Refining a nanobody against a bacterial acylphosphatase

The surface covered by this nanobody lay along a helix of a gammaproteobacterial acylphosphatase and spread onto the neighbouring loops. It offered a tryptophan and several leucines to pack against, mixed with glutamines, charged side chains and backbone groups able to form hydrogen bonds. All structures and binding outcomes here were computed, and none came from an experiment.

Target sequence: MKKIQVKVNGKVQGVWFRQSTKQVAQELGIVGYAHNLPDSSVDVVAIGEEESIRQLIHFLEKGPELALVTGITISDYHGAGFTSFTTD

Starting nanobody: QVQLQESGGGLVQAGGSLRLSCTTSGLTSGNIAYSWFRQAPGEEREFVGAIDSSDDDTDYADSVKGRFTISRDNAKNTFYLQMNSLKTEDTAVYYCAAAELSRGLGPYVFEYWGQGTQVTVSS

A model of the two together, with the target as the first chain:
Amino acid sequence: MKKIQVKVNGKVQGVWFRQSTKQVAQELGIVGYAHNLPDSSVDVVAIGEEESIRQLIHFLEKGPELALVTGITISDYHGAGFTSFTTD
Amino acid sequence: QVQLQESGGGLVQAGGSLRLSCTTSGLTSGNIAYSWFRQAPGEEREFVGAIDSSDDDTDYADSVKGRFTISRDNAKNTFYLQMNSLKTEDTAVYYCAAAELSRGLGPYVFEYWGQGTQVTVSS
Repeated sequence: MKKIQVKVNGKVQGVWFRQSTKQVAQELGIVGYAHNLPDSSVDVVAIGEEESIRQLIHFLEKGPELALVTGITISDYHGAGFTSFTTD
Repeated sequence: QVQLQESGGGLVQAGGSLRLSCTTSGLTSGNIAYSWFRQAPGEEREFVGAIDSSDDDTDYADSVKGRFTISRDNAKNTFYLQMNSLKTEDTAVYYCAAAELSRGLGPYVFEYWGQGTQVTVSS
């Protein structure tokens, strides 16, 4: 199991980003969350198998059609576990 | 065939409210993102907001957040845009649209569209 936290920068709020991330995560069996941050970025926490996490990262680098992702920052996640993938 | 049809457009004074409806047919199964877009003359089409059919989760463009609300009525195959505190800059043709949320990992695309309904907000 791989545990990551990703900060996604760009035009990523109000463009269906969190919900698209949730759909991809659910299809991959990934648990965690996608939350809007006050600085207009999106905070993604993802726990899952390494291959599934790699595929989620690939999605996050592009985002849905409406989004413009300008960059992502990936770190290890050390917090509590989850039973599902949610949005705020 | 998938069909979407808007109704409820019209003329309204600034500060007023208006409710748009979108009647759907031909969508078979799976998760659908039901959405509203708008386009003012000479401008590009703008995302207004959307609702996820599976859990009613929503997202809205910053320009309308707090003023507009999307809802669904499954029994009538209809979803709505409630527009409150309308401003003259909300004047546009409003389109309903739908995306089938694929099991692939590519970007989601809104592929089904209505023909549009005019909303005019006067001062």

Residues are numbered sequentially along each chain, not by an antibody scheme. Each candidate was made by swapping residues in the template, the best design up to that point.

1. Swapping Ile51 to Arg, Asp52 to Glu and Thr58 to Pro in the binder's CDR2 was predicted to be very harmful. Asp52 had packed against the target's Trp16, which Ile51 only grazed, and the Thr58 backbone had hydrogen-bonded to target Gln19. The candidate could not be placed reliably. Proline restricts the backbone and lacks an amide hydrogen, so it may have disturbed that bond, though the other swaps could also be responsible.

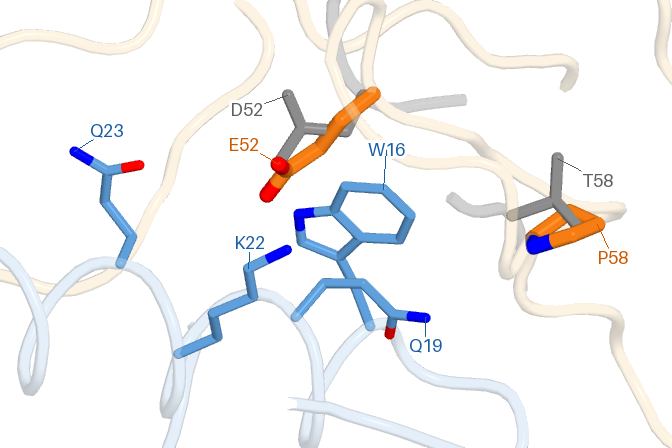
Asp52 to Glu and Thr58 to Pro, with old side chains gray, new ones orange, and target residues including Trp16 and Gln19 blue. Here and below, any dashes link polar atoms that lie close in one sampled model; a bond that most other predictions lack is treated as absent in the text.

2. Ser54 to Thr in CDR2, with Leu101 to Met and Tyr108 to Met in CDR3, was predicted to be highly beneficial. Position 54 made no lasting contact, and Met101 kept leucine's packing against target Gln23. Position 108 moved from the target's Ser20 and Gln23 to Trp16, while binder Pro107 left target Pro64. Flexible methionine may have suited the broad indole ring. All three swaps entered the template.

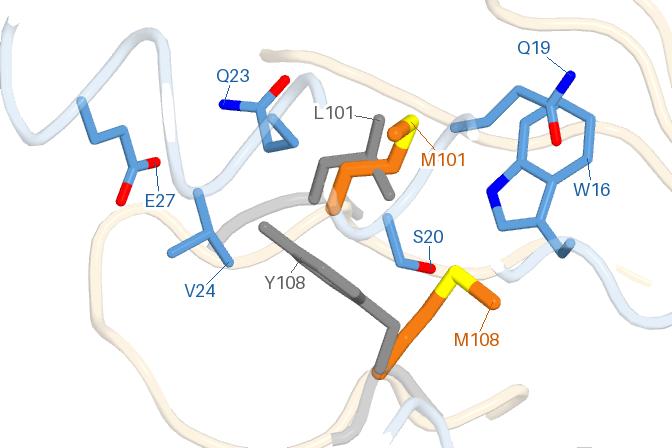
Tyr108 to Met and Leu101 to Met beside target Trp16, Ser20 and Gln23.

3. The pairing of Asp59 to Ser in CDR2 and Leu105 to Asp in CDR3 was predicted to be strongly deleterious. Asp59 had formed a salt bridge with target Arg18 and hydrogen bonds to the target backbone at Val15 and Trp16. Leu105 had rested on target Val24, Leu28 and Gln55. No dependable complex emerged, plausibly because a charge was removed from its partner and another was added to a largely nonpolar patch.

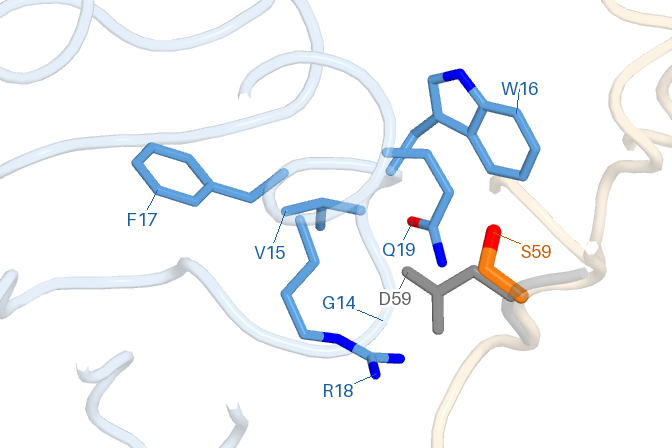
Asp59 to Ser, overlaid on the template's pose, near target Val15, Trp16 and Arg18.

4. Two CDR3 swaps, Ser102 to Lys and Leu105 to Met, were predicted to be harmful. Serine had brushed target Gln23 and Glu27, and lysine only brushed Glu27, forming no salt bridge despite its opposite charge. Met105 held on to target Leu28 but lost Val24 and Gln55, suggesting that branched leucine fitted this patch better.

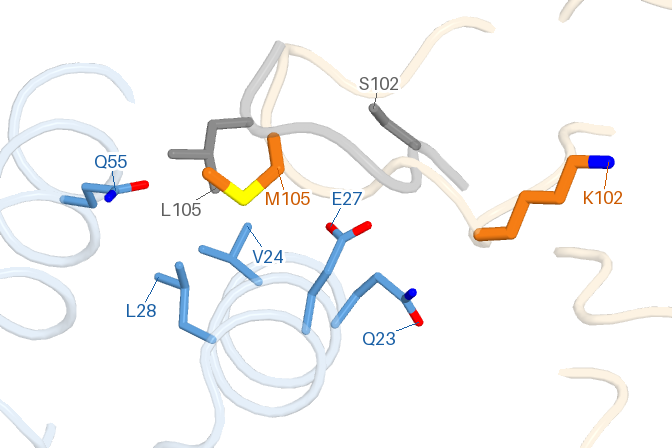
Leu105 to Met and Ser102 to Lys with target Val24, Glu27, Leu28 and Gln55.

5. A candidate carrying Asp55 to Ala in CDR2 and Ser102 to Arg was predicted to be very harmful. Alanine gave up the salt bridge to target Lys22, and arginine hardly reached target Glu27. Binder Asp57 also lost its hydrogen bond to target Thr87. A new bond from the binder's Phe110 backbone to target Glu65 apparently could not offset these losses.

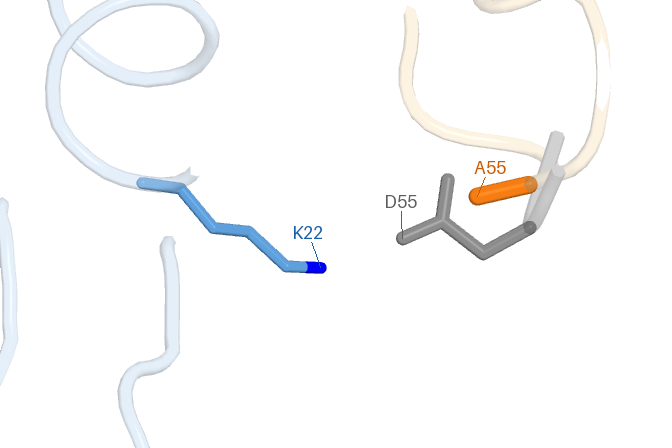
Asp55 to Ala next to target Lys22.

6. Changing Arg103 to Lys and Gly104 to Asn in CDR3 was predicted to be neutral. Lysine dropped arginine's packing against target Glu27, which position 104 merely skimmed before and after. Asn31 in the binder's CDR1 also lost its hydrogen bond to target Gln23. These contacts seemed to count for little at this stage, and the template stayed as it was.

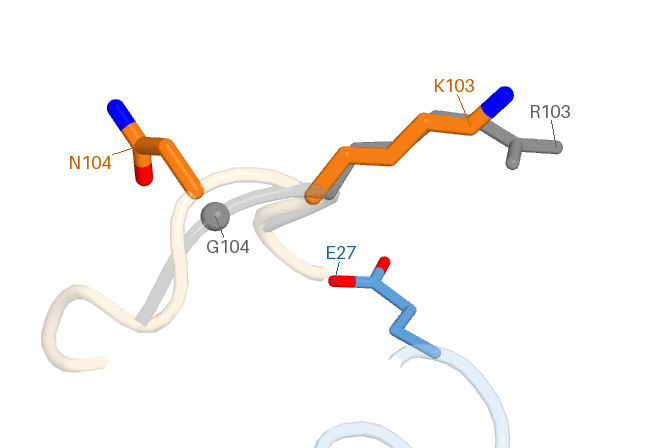
Arg103 to Lys and Gly104 to Asn near target Glu27.

7. Together, Asp56 to Gly in CDR2 and Val109 to Thr in CDR3 were predicted to be helpful. Neither residue at position 56 engaged the target steadily, and threonine, like valine, made only glancing contact with target Glu65. The contacts did not explain the gain. Both swaps were carried forward.

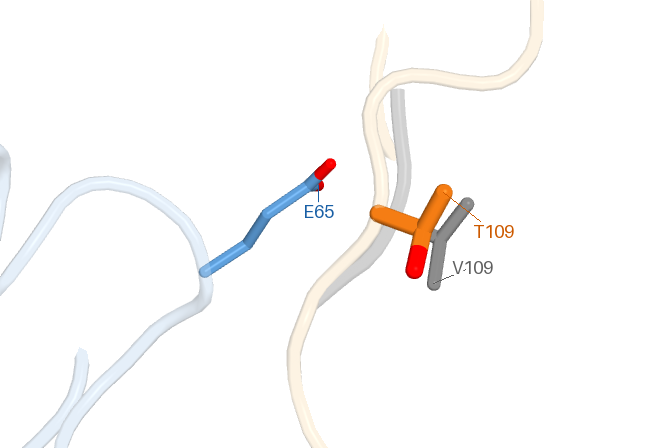
Val109 to Thr beside target Glu65.

8. Asn31 to Ser, combined with Asp59 to Lys, was predicted to be severely deleterious. In the template, Asn31 had hydrogen-bonded to target Gln23, while Asp59 had paired with target Arg18 and the Trp16 backbone. The candidate had no trustworthy placement. Reversing the charge at position 59 would have set lysine against arginine, a likely source of repulsion.

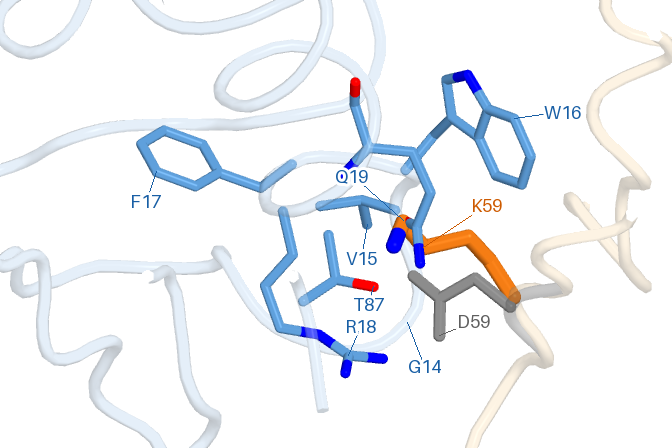
Asp59 to Lys, overlaid on the template's pose, among target Gly14, Trp16, Arg18 and Gln19.

9. The swaps Asp52 to Tyr and Gly104 to Asn were predicted to be highly harmful. Tyrosine kept the packing on target Trp16, added a hydrogen bond to it and reached Gln19, while Asn104 drifted from target Glu27. Binder Phe47 and Pro107 gained packing on target Trp16 and Lys62, respectively. However, binder Asn31 lost target Gln23, binder Asp59 lost target Gly14, and binder Lys65 approached the like-charged target Arg18. The bulky ring may have won local contacts by shifting the wider interface unfavorably.

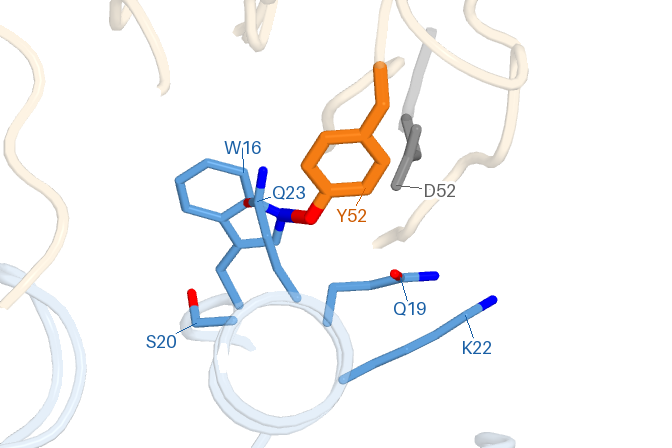
Asp52 to Tyr with target Trp16, Gln19 and Gln23.

10. With Asp57 to Pro in CDR2 and Arg103 to Tyr, the candidate was predicted to be strongly deleterious. Asp57 had linked three parts of the target, hydrogen-bonding to Gln19 and Thr87 and forming a salt bridge with Lys22. Arg103 had only grazed target Glu27 in this template. No reliable complex was found, and the likelier cause was proline, whose ring can supply none of those polar bonds.

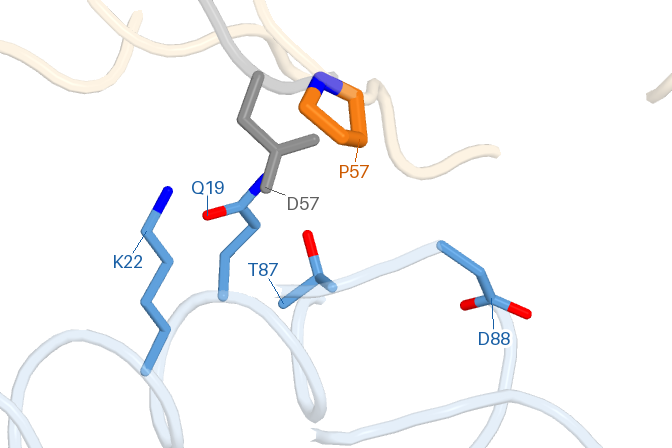
Asp57 to Pro near target Gln19, Lys22 and Thr87.

11. Introducing Ala50 to Tyr in CDR2 along with Met108 to Val was predicted to be very harmful. Both original residues had packed against target Trp16, and the candidate found no convincing position on the target. Tyrosine may have overfilled a space suited to alanine, or the shorter valine may have failed to reach the ring.

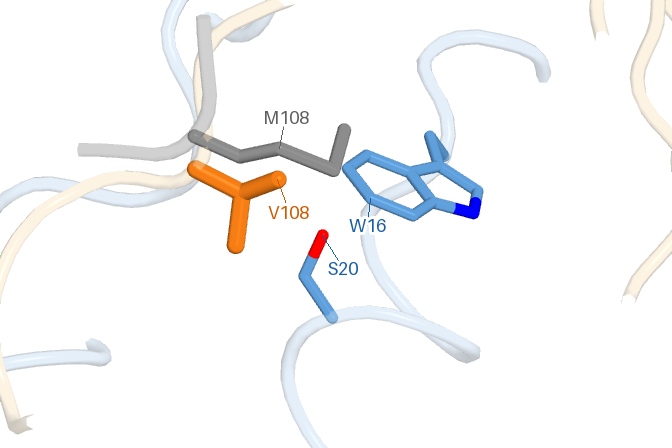
Met108 to Val beside target Trp16 and Ser20.

12. In CDR3, Ala99 to Met and Gly104 to Leu were predicted to be beneficial. Alanine had made no steady contact, whereas Met99 reached target Trp16. Binder Met108 moved from that ring to target Ser20 and Gln23, and the binder's Met101 backbone gained a hydrogen bond to Gln23. Leu104, like glycine, only skimmed target Glu27, so Met99 seemed the likelier contributor, though it was not tested alone. Both swaps joined the template.

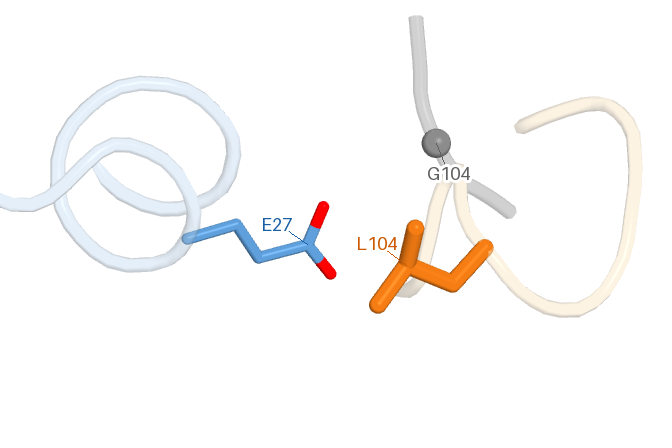
Gly104 to Leu next to target Glu27.

13. Met99 to Leu, made together with Thr109 to Val, was predicted to be deleterious. Leucine kept only a faint contact with target Trp16, where methionine had packed, and valine lay against target Glu65 as threonine had. Methionine's longer reach probably mattered, although losing a hydroxyl beside the glutamate may also have had a cost.

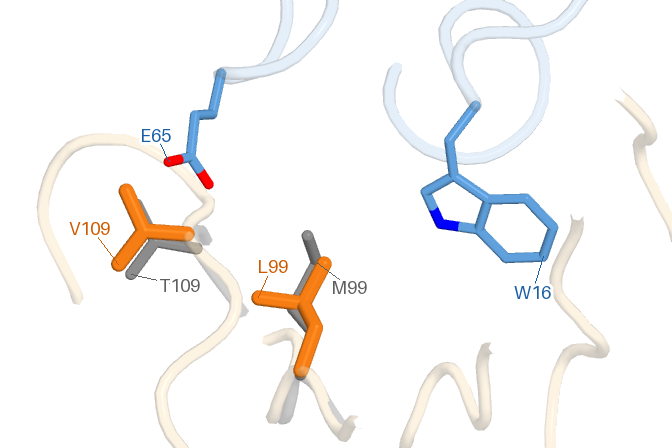
Thr109 to Val and Met99 to Leu with target Trp16 and Glu65.

14. The triple swap of Ala50 to Lys, Ser102 to Thr and Arg103 to Thr was predicted to be severely harmful. By now Ser102 hydrogen-bonded to target Glu27. Arg103 held that glutamate through a salt bridge and a backbone hydrogen bond, packed on target Val24 and Leu28, and bonded to target Gln55. The candidate could not be positioned with confidence. Threonine probably could not replace arginine's reach and charge, and lysine may have crowded target Trp16 where Ala50 had sat.

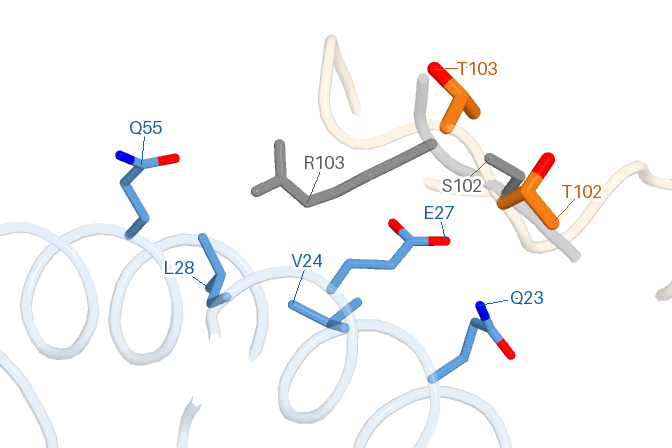
Arg103 to Thr and Ser102 to Thr near target Val24, Glu27, Leu28 and Gln55.

15. Asp52 to Thr, Asp57 to Ser and Asp59 to Gln were jointly predicted to be highly deleterious. Asp52 had packed on target Trp16, while Asp57 and Asp59 had paired with target Lys22 and Arg18. No credible binding arrangement remained. All three replacements can form hydrogen bonds, which suggests that polarity alone was no substitute for aspartate's charge and shape.

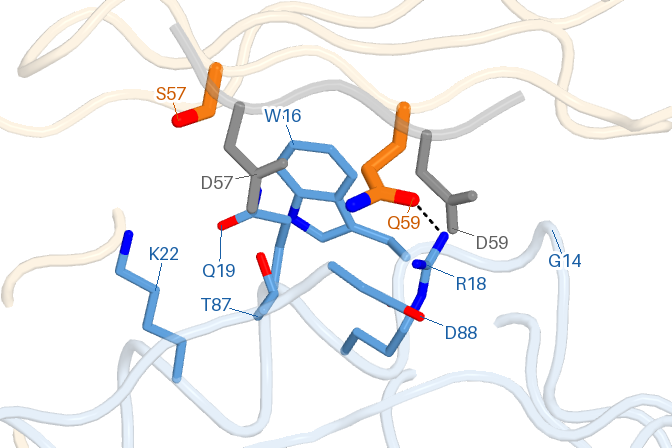
Asp59 to Gln and Asp57 to Ser among target Trp16, Arg18, Gln19 and Lys22.

16. A candidate combining Met101 to Leu, Ser102 to Ile and Leu104 to Gly was predicted to be very harmful. Met101 had packed on target Trp16 and Gln23, Ser102 had bonded to target Glu27, and Leu104 had scarcely met that glutamate. The modelled complex was too uncertain to interpret. Earlier templates had accommodated Leu101 and Gly104, so suspicion fell on isoleucine, which lacks serine's hydroxyl, though the loop's contacts had changed since then.

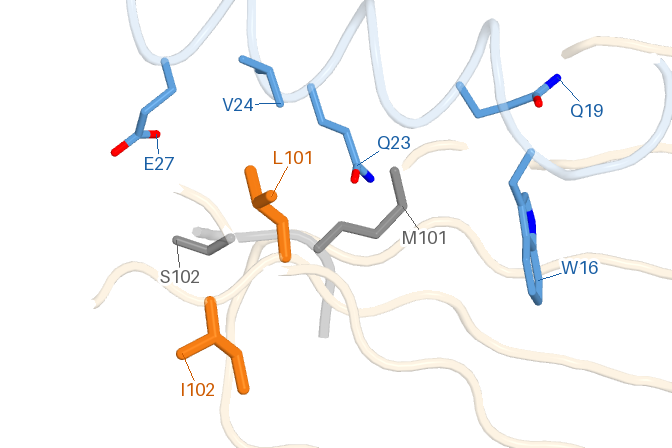
Met101 to Leu and Ser102 to Ile beside target Trp16, Gln23 and Glu27.

17. Swapping Asp57 to Arg and Asp59 to Glu was predicted to be strongly deleterious. Arg57 still packed on target Gln19 and bonded to Thr87, but lost the Lys22 salt bridge and the hydrogen bond to Gln19. Glu59 kept the bridge to target Arg18, while its backbone partner Val15 gave way to Gly14. Binder Phe47 lost target Val15 and binder Thr58 lost target Gln19, although binder Asn31 and Asp52 gained contacts with target Gln23 and Gln19. Charge reversal, extra length or both may have upset a close fit.

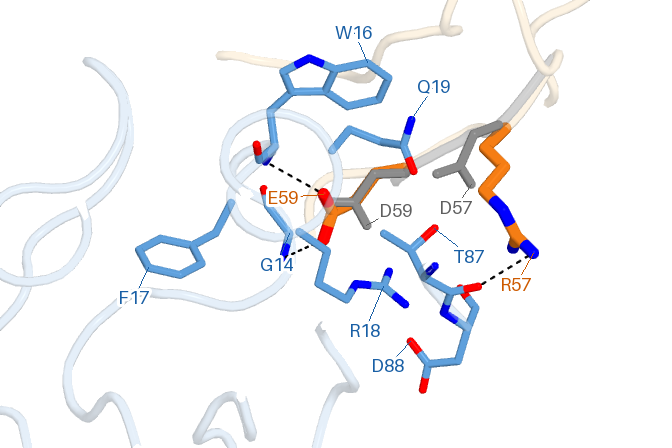
Asp59 to Glu and Asp57 to Arg with target Gly14, Trp16, Arg18, Gln19 and Thr87.

The best design overall was candidate 12, which had a confidently modelled interface and was predicted to bind far better than the starting nanobody. It carried Ser54 to Thr, Asp56 to Gly, Ala99 to Met, Leu101 to Met, Gly104 to Leu, Tyr108 to Met and Val109 to Thr.

Final nanobody: QVQLQESGGGLVQAGGSLRLSCTTSGLTSGNIAYSWFRQAPGEEREFVGAIDSTDGDTDYADSVKGRFTISRDNAKNTFYLQMNSLKTEDTAVYYCAAMEMSRLLGPMTFEYWGQGTQVTVSS

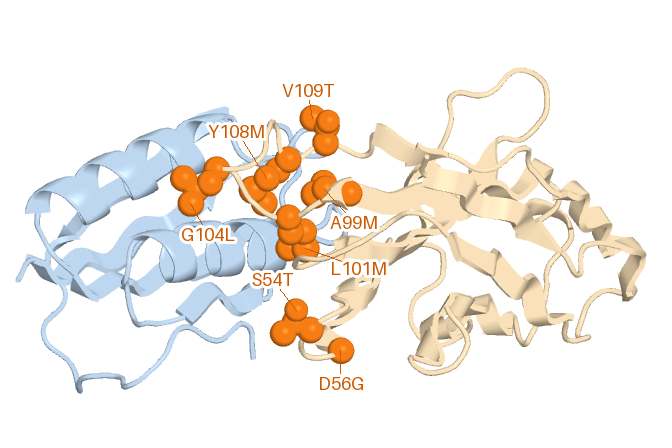
The final complex, with the target pale blue, the binder pale orange and side chains that differ from the start shown as orange spheres.

Against this target, the predictions favored short acidic side chains in the binder's CDR2: Asp55 and Asp57 facing target Lys22, and Asp59 facing target Arg18 and the nearby loop backbone. Around target Trp16 they favored compact binder residues (Ala33, Ala50 and Asp52) together with long, flexible methionines at 99 and 101, while Met108 lay against the helix. The binder's framework Phe37 and Phe47, never swapped, covered target Leu66.

Along the helix, the favored design offered binder Asn31 to target Gln23 and binder Ser102 and Arg103 to target Glu27, and it placed Thr109 by the target's loop residue Glu65. The predictions argued against neutralizing or reversing the binder's charges at 55, 57 and 59, adding bulk at 50 or 52, putting proline at 57 or 58, and replacing Ser102 or Leu105. Because every candidate combined swaps, these preferences for single positions remained inferences.